# Minibinder substitutions against a KSB1 ferredoxin

The target is ferredoxin from a candidate division KSB1 bacterium.

Target sequence: MPYIITEPCIGLVDGACRDLCPVNCIYLPEETRLPHDRRLNKMYVNPGECIECDACRDICPVGAIYREDQVPQQWQAYVTAEYAAFV

Starting binder: NYRTIRVRGEEIRVPRYVLREFIRGIRRFTRRNIRRIRREGLSRREIHREMLRFALREFRREGREEAIRFVREHYRRQLQ

Co-folded model of the target and the binder:
């Protein structure tokens, strides 16, 4: 299951996760396929490219990154947002 | 026996054993270096050079050559 970047990243957009990703599957909002008015101000994981290495979760300064099946229930909308960003 | 990974809309098939060993090396590198990476502000290029070298070196028997091929193919597709 791929990793999902959730609420704590909103407005922070630290970026270390993008630098550490061994397969370069973590993107800035402007690097997604979303139109400008649908971009959340957070980093995005492309679920199809993620190899589930857990490196990004460890370096996140605010604990925003979860494996899809571990995303808290209140943040399930971020799962949908992640998948929609790269269609 | 294989995991399919999509890169830029194309698929790369990687043997699960190879991916597992590569991931193990990535996780070990990260845990050992996470504070240094942040403290020193290493660039993406510097991080990848060290991380990939470490992970490929951690292969003990077979699979290293396939992991090298995976890494090369991944970067080729990223540049398209």
């Amino acid at each position: 299951m791929p990793y999902i970047i959730t609420e704590p990243c909103i407005g922070l957009v630290d970026g270390a996760c993008r630098d550490l990703c061994p397969v370069n599957c973590i993107y800035l909002p402007e690097e997604t396929r979303l139109p400008h008015d649908r971009r959340l101000n957070k980093m995005y994981v492309n679920p199809g490219e993620c190899i589930e290495c857990d490196a990004c979760r460890d370096i996140c300064p605010v604990g925003a990154i979860y494996r899809e099946d571990q995303v808290p229930q209140q943040w399930q909308a971020y799962v949908t947002a992640e998948y929609a960003a790269f269609v | 026996n294989y995991r399919t990974i999509r890169v830029r809309g194309e698929e790369i098939r990687v043997p699960r054993y190879v991916l597992r060993e590569f991931i193990r090396g990535i996780r070990r590198f990260t845990r050992r270096n996470i504070r240094r990476i942040r403290r020193e502000g290493l660039s993406r290029r510097e991080i990848h050079r060290e991380m990939l070298r470490f992970a490929l070196r951690e292969f003990r028997r077979e699979g290293r050559e396939e992991a090298i091929r995976f890494v090369r193919e991944h970067y080729r597709r990223q540049l398209q």

All structures and binding outcomes here come from computation, not from experiment.

## 1. I23W and H48S

Binder Ile23, in helix 1, packs against target Ile51 and Cys53, while His48, in helix 2, hydrogen-bonds to the backbone of target Asp19 and Cys21. One would expect the I23W/H48S mutant to bind far more weakly than the starting design, which remains the reference. No reliable complex emerges, so crowding by tryptophan and loss of the histidine bonds are only possible causes.

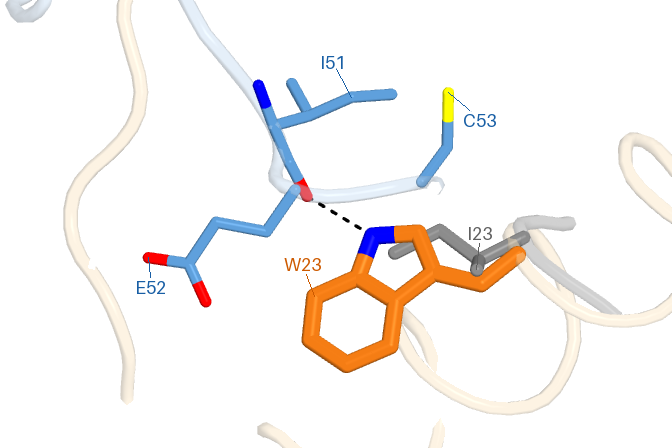
I23W near target Ile51, Glu52 and Cys53, with the old side chain gray, the new one orange and target residues blue. Dashes in these pictures mark polar contacts in a single prediction; the text goes by what most predictions agree on, which may be fewer bonds.

## 2. R27F and M51V

Binder Arg27, in helix 1, hydrogen-bonds to the backbone of target Glu52 and Cys53; Met51, in helix 2, rests on target Leu20 and Pro22. With R27F and M51V, predicted affinity sinks below the reference. Phe27 touches only target Asp54, and Val51 only Pro22. Phenylalanine cannot donate hydrogen bonds and valine has less reach, so either may contribute.

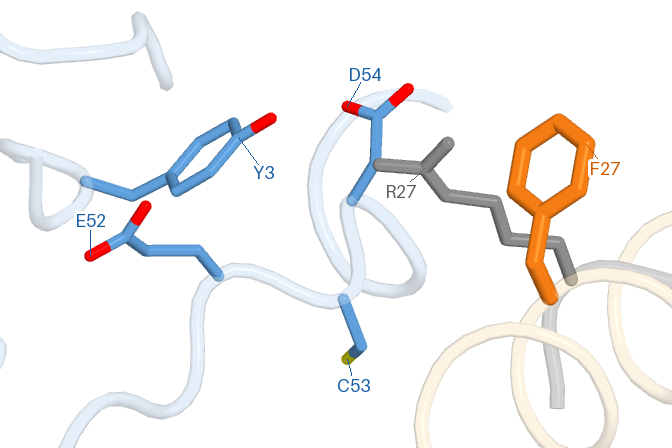
R27F near target Glu52, Cys53 and Asp54.

## 3. F22Y and R44S

Binder Phe22, in helix 1, contacts target Ile51. Arg44, in helix 2, touches target Asp19 and hydrogen-bonds to Asn24, but lies near the like-charged Arg18. With F22Y and R44S installed, the binder is predicted to be about equivalent, and the reference stays. Tyr22 grazes target Pro22, while Ser44 bonds to the Asp19 backbone. Relief of repulsion may offset the lost contacts.

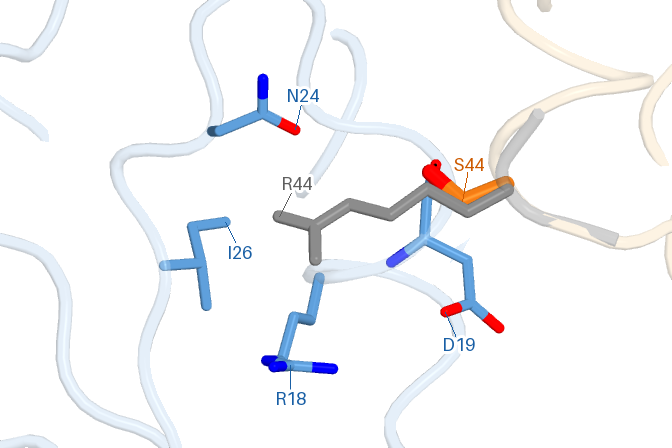
R44S near target Arg18, Asp19 and Asn24.

## 4. R6K, L19W and R44D

Binder Arg6, in strand 1, pairs backbone to backbone with target Gly48; Leu19, in helix 1, meets target Ile51; and Arg44 lies against target Arg18 and Asp19. As a result of R6K, L19W and R44D, much predicted affinity is lost. No dependable binding pose remains. Aspartate could repel target Asp19, or tryptophan could be too bulky, but the effects are inseparable.

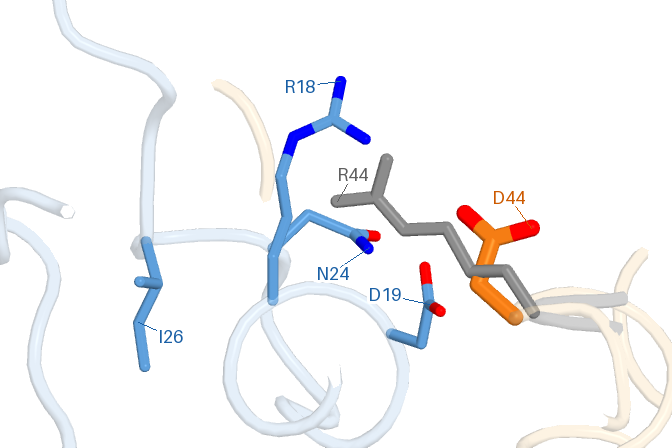
R44D near target Arg18, Asp19 and Asn24.

## 5. R38H and H74L

Binder Arg38, in helix 1, forms a salt bridge with target Asp14 and contacts Ile59 and Pro61. His74, in helix 3, hydrogen-bonds to the target Val23 backbone. Owing to R38H and H74L, the modelled complex weakens. His38 makes no lasting contact, and Leu74 only brushes target Pro22 and Val23. Histidine, shorter and mostly neutral, probably cannot replace the salt bridge.

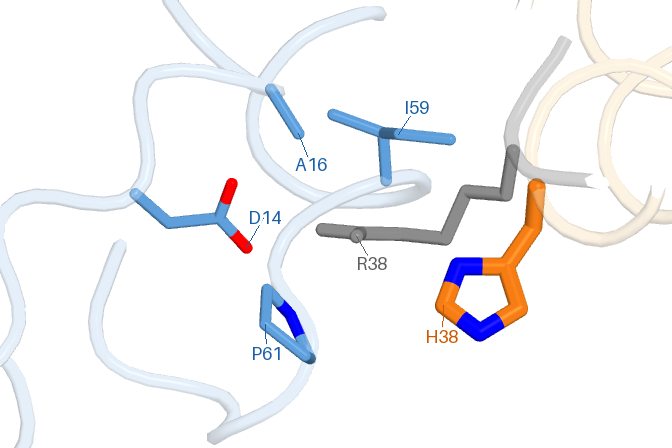
R38H near target Asp14, Ile59 and Pro61.

## 6. R8Y and Y75Q

The backbone of binder Arg8, in a loop, hydrogen-bonds to target Glu49, while Tyr75, in helix 3, skims target Pro22 and Asn24. One would expect the R8Y/Y75Q mutant to bind about as tightly as the reference, which is kept. Tyr8 settles against target Asn24 and Gln75 has no stable partner, suggesting that neither original side chain is essential.

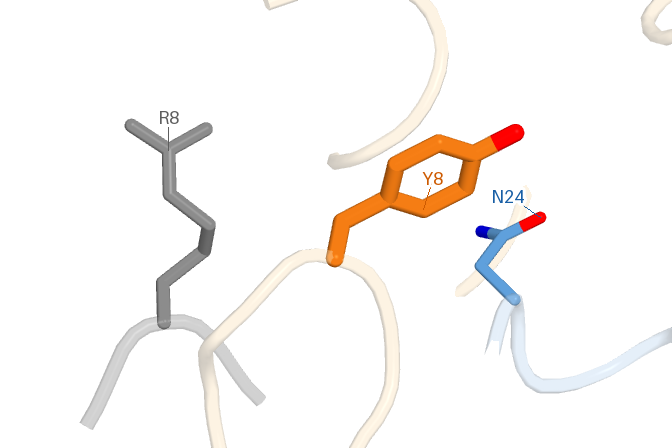
R8Y near target Asn24, with the old binder superimposed on the new pose.

## 7. R3F and F22I

Binder Arg3, in strand 1, forms a salt bridge with target Glu52 and bonds to the Cys50 backbone; Phe22 contacts target Ile51. The R3F/F22I mutant's predicted affinity falls below the reference. Neither new residue holds a contact, and binder Ile5 also leaves target Ile51. Losing polar bonds and hydrophobic cover together plausibly loosens this edge.

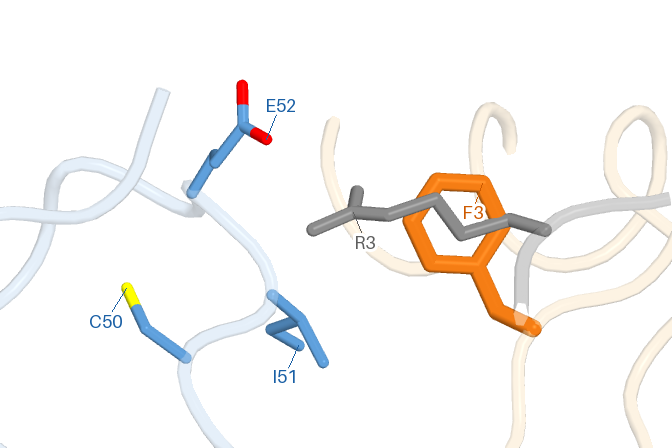
R3F near target Cys50, Ile51 and Glu52.

## 8. F22L and R27N

Binder Phe22 lies on target Ile51, and Arg27 bonds to the backbone of target Glu52 and Cys53. With F22L and R27N installed, the model gives a roughly equivalent binder, so the reference stands. Leu22 loses contact, but Asn27 retains the Cys53 bond and binder Arg6 gains a salt bridge with target Glu49. These polar contacts may compensate for thinner packing.

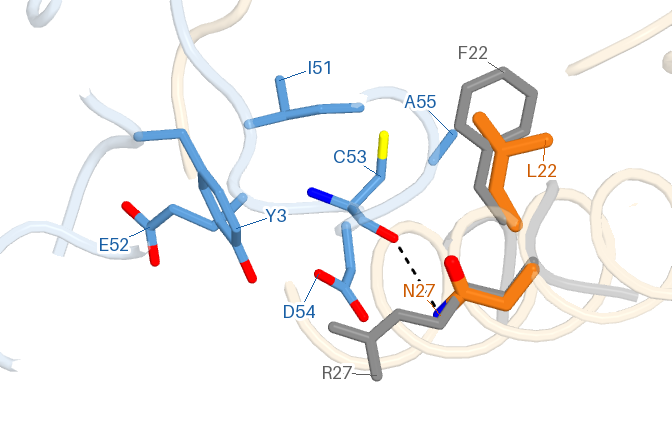
R27N and F22L near target Ile51, Glu52, Cys53 and Asp54.

## 9. L19F and R77K

Binder Leu19 packs against target Ile51, whereas Arg77, in helix 3, has no consistent partner. As a result of L19F and R77K, predicted affinity is gained, and this mutant becomes the reference. Phe19 keeps the Ile51 contact and Lys77 stays uninvolved. The broader ring may cover that hydrophobic side chain better, although neither substitution is tested alone.

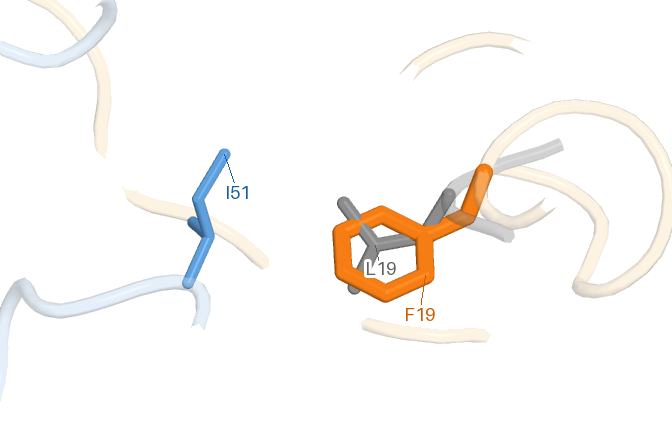
L19F near target Ile51.

## 10. R27K and Q78L

Binder Arg27 bonds to the backbone of target Glu52 and Cys53, while Gln78, in helix 3, currently holds no contact. Owing to R27K and Q78L, the complex is predicted to weaken. Lys27 lies against target Cys53 and Asp54 without the backbone bonds, and Leu78 grazes target Pro22 and Val23. Lysine preserves charge but not arginine's hydrogen-bonding geometry, which may matter here.

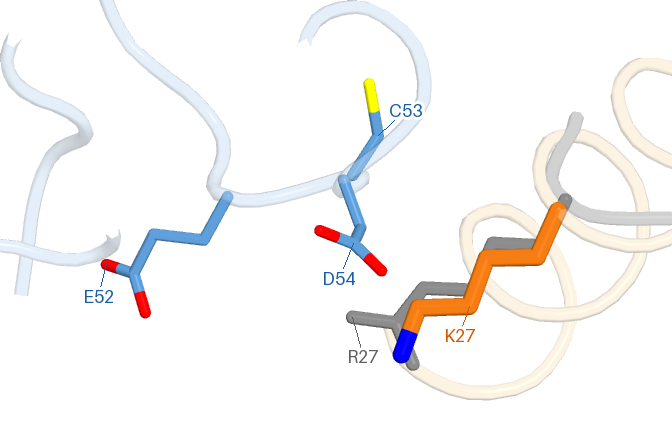
R27K near target Glu52, Cys53 and Asp54.

## 11. I23R, I34L and R44Y

Binder Ile23 contacts target Ile51 and Cys53; Ile34, in helix 1, contacts target Asp58 and Ile59; and Arg44 meets target Arg18 and Asp19. One would expect the I23R/I34L/R44Y mutant to bind much more weakly than the reference. Its placement on the target is uncertain. Burying a charge at position 23 is one plausible cause.

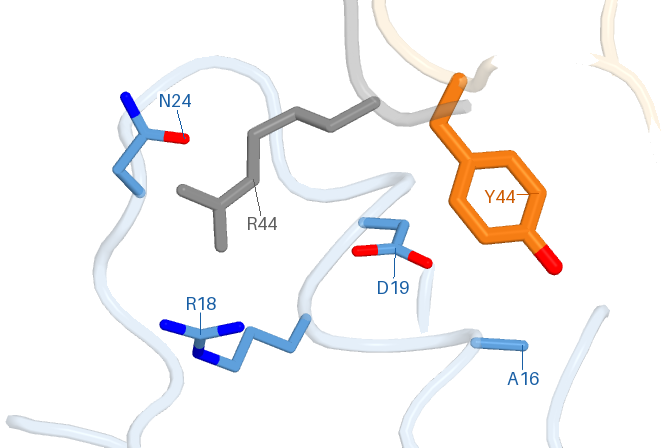
R44Y near target Arg18, Asp19 and Asn24, with the mutant superimposed on the earlier design's pose.

## 12. R27K and R31K

Binder Arg27 hydrogen-bonds to the backbone of target Glu52 and Cys53, and Arg31, a turn along helix 1, sits near the like-charged target Arg57. The R27K/R31K mutant's computed affinity drops far below the reference. No credible pose is found. Both substitutions conserve charge, and the known contacts do not explain so large a loss.

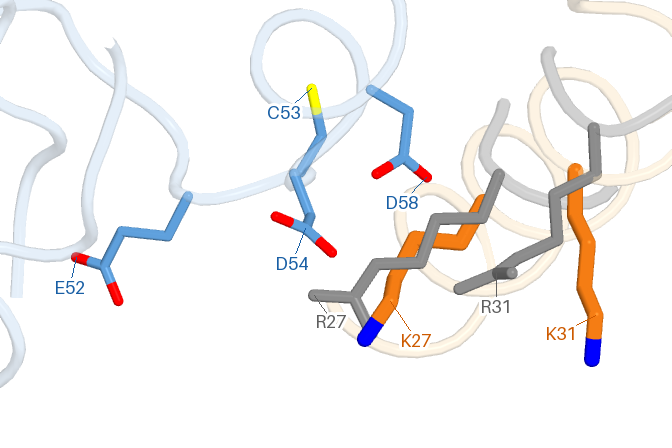
R27K and R31K near target Glu52, Cys53, Asp54 and Asp58.

## 13. H74L and Y75F

In the current reference, binder His74 has no stable contact, and Tyr75 hydrogen-bonds to the target Pro22 backbone. With H74L and Y75F installed, the binder is predicted to be superior and becomes the reference. Phe75 packs on target Pro22, Leu74 brushes Pro22 and Val23, and binder Val7 now meets target Val23. This patch appears to suit nonpolar partners, though H74L also featured in mutant 5, so its own contribution is unclear.

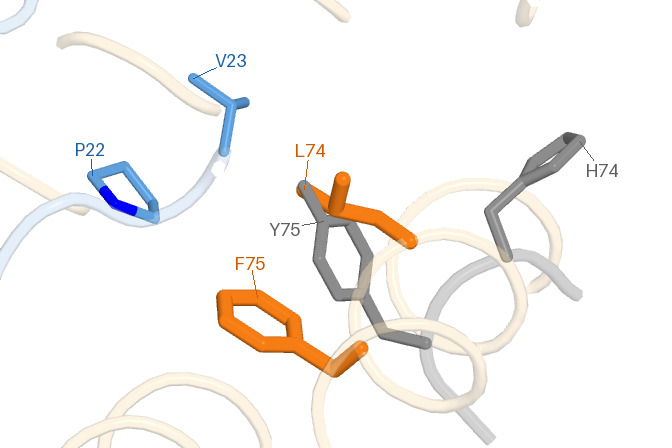
Y75F and H74L near target Pro22 and Val23.

## 14. I23F and R44T

Binder Ile23 rests on target Ile51 and Cys53, while Arg44 touches target Arg18, Asp19 and Asn24. As a result of I23F and R44T, a large amount of predicted affinity is lost. Phe23 additionally touches target Glu52, and Thr44 bonds to Asp19. However, binder Arg27 loses its backbone bonds and binder Ile26 leaves target Pro22, suggesting that the ring displaces helix 1.

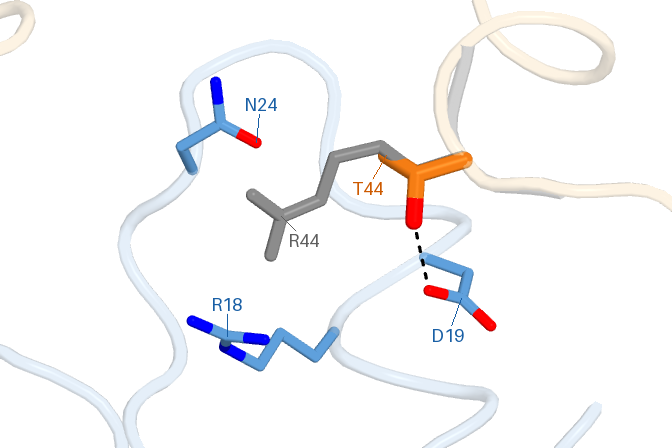
R44T near target Arg18, Asp19 and Asn24.

## 15. R3D and R27K

Binder Arg3 now only skims target Cys50, Ile51 and Glu52, while Arg27 bonds to the Glu52 and Cys53 backbone. With R3D and R27K, the modelled complex stays about as strong as before, and the reference is unchanged. Asp3 makes no lasting contact and Lys27 packs on target Cys53. Arg3 may have little to lose here, but the contacts do not explain why Lys27 is now tolerated.

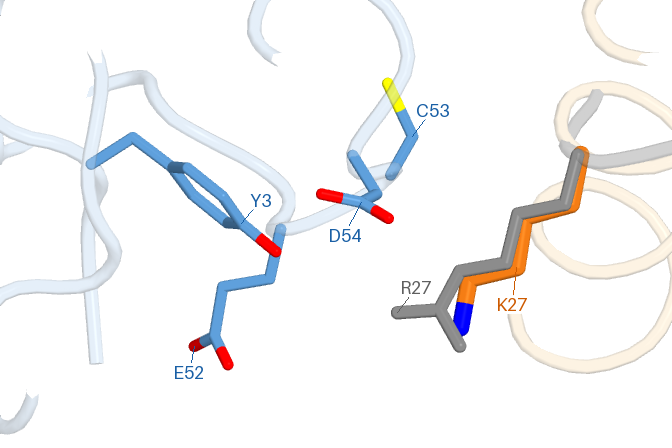
R27K near target Glu52, Cys53 and Asp54.

## 16. I34K, M51L and L74F

Binder Ile34 contacts target Asp58 and Ile59, Met51 contacts target Leu20 and Pro22, and Leu74 grazes target Pro22 and Val23. One would expect the I34K/M51L/L74F mutant to bind more tightly, and it becomes the reference. Lys34 keeps the packing and adds a salt bridge with target Asp58. Phe74 packs on target Pro22, which Leu51 only brushes. Charge pairing and better proline cover could both contribute.

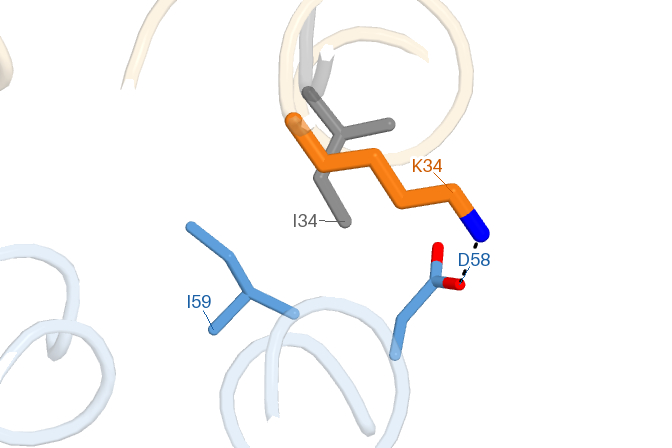
I34K near target Asp58 and Ile59.

## 17. R6K and T30Y

Binder Arg6 touches target Glu49, and Thr30, in helix 1, fits against target Leu20, Ala55 and Asp58. The R6K/T30Y mutant's predicted affinity sinks far below the reference. Lys6 scarcely reaches Glu49. Tyr30 bonds to the Leu20 backbone but leaves Asp58, and binder Lys34 loses target Ile59. The large ring may disturb the seating of helix 1.

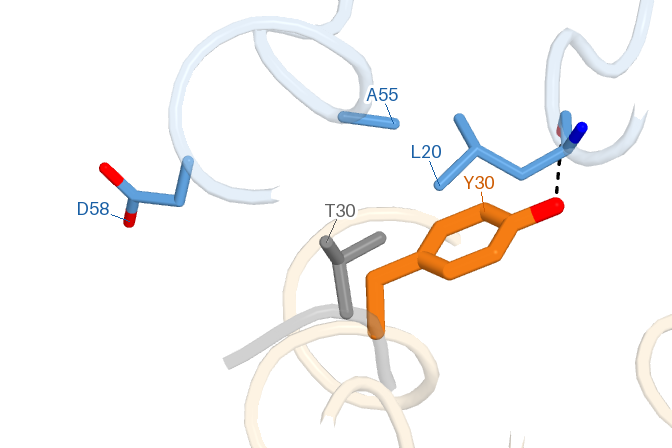
T30Y near target Leu20, Ala55 and Asp58.

## 18. T30I and Q78F

Binder Thr30 contacts target Leu20, Ala55 and Asp58, while Gln78 now hydrogen-bonds to target Asn24. With T30I and Q78F installed, the binder is predicted to be greatly inferior. Ile30 keeps the same partners, Phe78 has none, and binder Lys34 again loses target Ile59. Extra bulk at position 30 or the missing glutamine bond may contribute, but neither clearly explains the size of the drop.

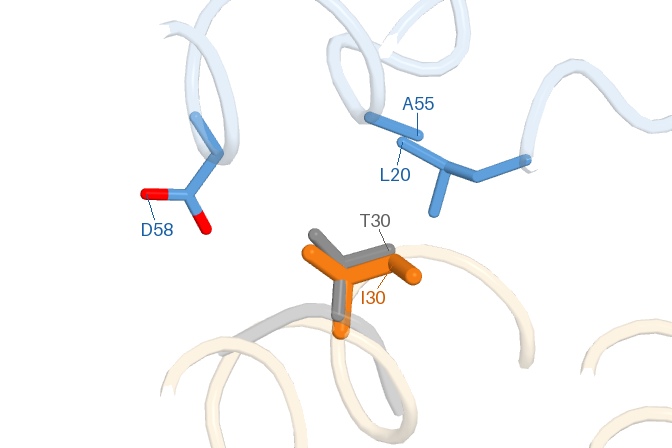
T30I near target Leu20, Ala55 and Asp58.

## 19. R3M and R27W

Binder Arg3 again forms a salt bridge with target Glu52, and Arg27 bonds to the Glu52 and Cys53 backbone. As a result of R3M and R27W, computed affinity falls sharply. Met3 holds no contact, and Trp27 bonds to and packs on target Asp54 instead. Removing both positive charges beside this acidic stretch, along with the backbone bonds, probably accounts for the loss.

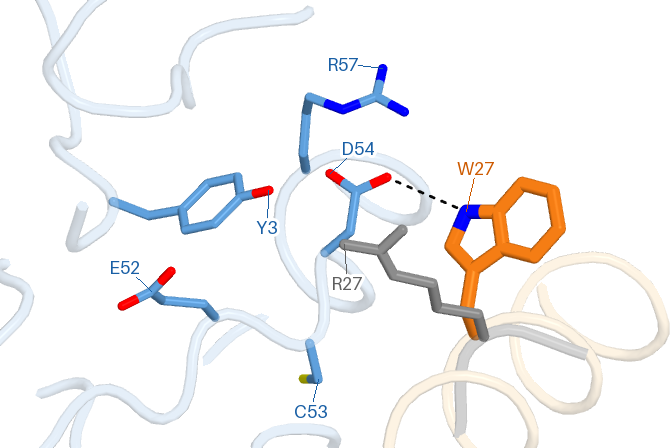
R27W near target Glu52, Cys53 and Asp54.

## Final design

Mutant 16 is the best overall, carrying L19F, I34K, M51L, H74F, Y75F and R77K relative to the start. It is predicted to bind far better than the starting design, with a confidently modelled interface.

Final binder: NYRTIRVRGEEIRVPRYVFREFIRGIRRFTRRNKRRIRREGLSRREIHRELLRFALREFRREGREEAIRFVREFFRKQLQ

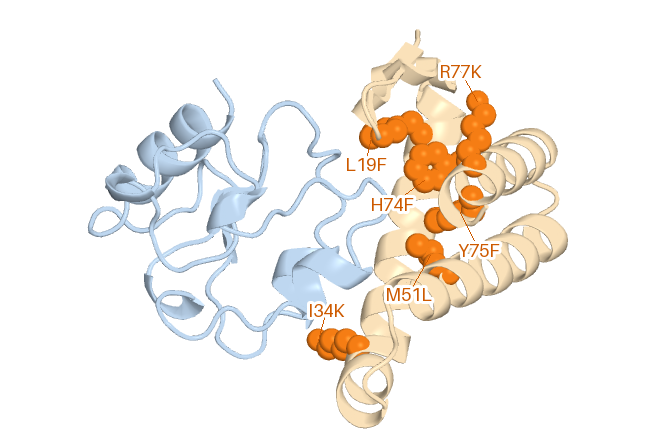
The final complex, with the target pale blue, the binder pale orange and side chains that differ from the start as orange spheres.

## What the predictions favor

The predictions favor hydrophobic cover for two target patches. Target Ile51 and Cys53 are met by binder Ile5, Phe19, Phe22, Ile23 and Ile26, while target Pro22 and Val23 are met by binder Val7, Ile26, His48 and Phe74. Phenylalanines at binder positions 19, 74 and 75 each accompany a predicted gain.

Around these patches, long positive side chains suit the target's acids: binder Arg3 pairs with Glu52, Lys34 with Asp58 and Arg38 with Asp14. Binder Arg27 and His48 supply hydrogen bonds to the target backbone. Asparagine can be tolerated at position 27, whereas lysine is unreliable.

The changes to avoid are larger or charged residues at binder position 23, extra bulk at 30, aromatics at 27 and loss of Arg38. Because every mutant combines substitutions, these preferences for individual positions remain inferences.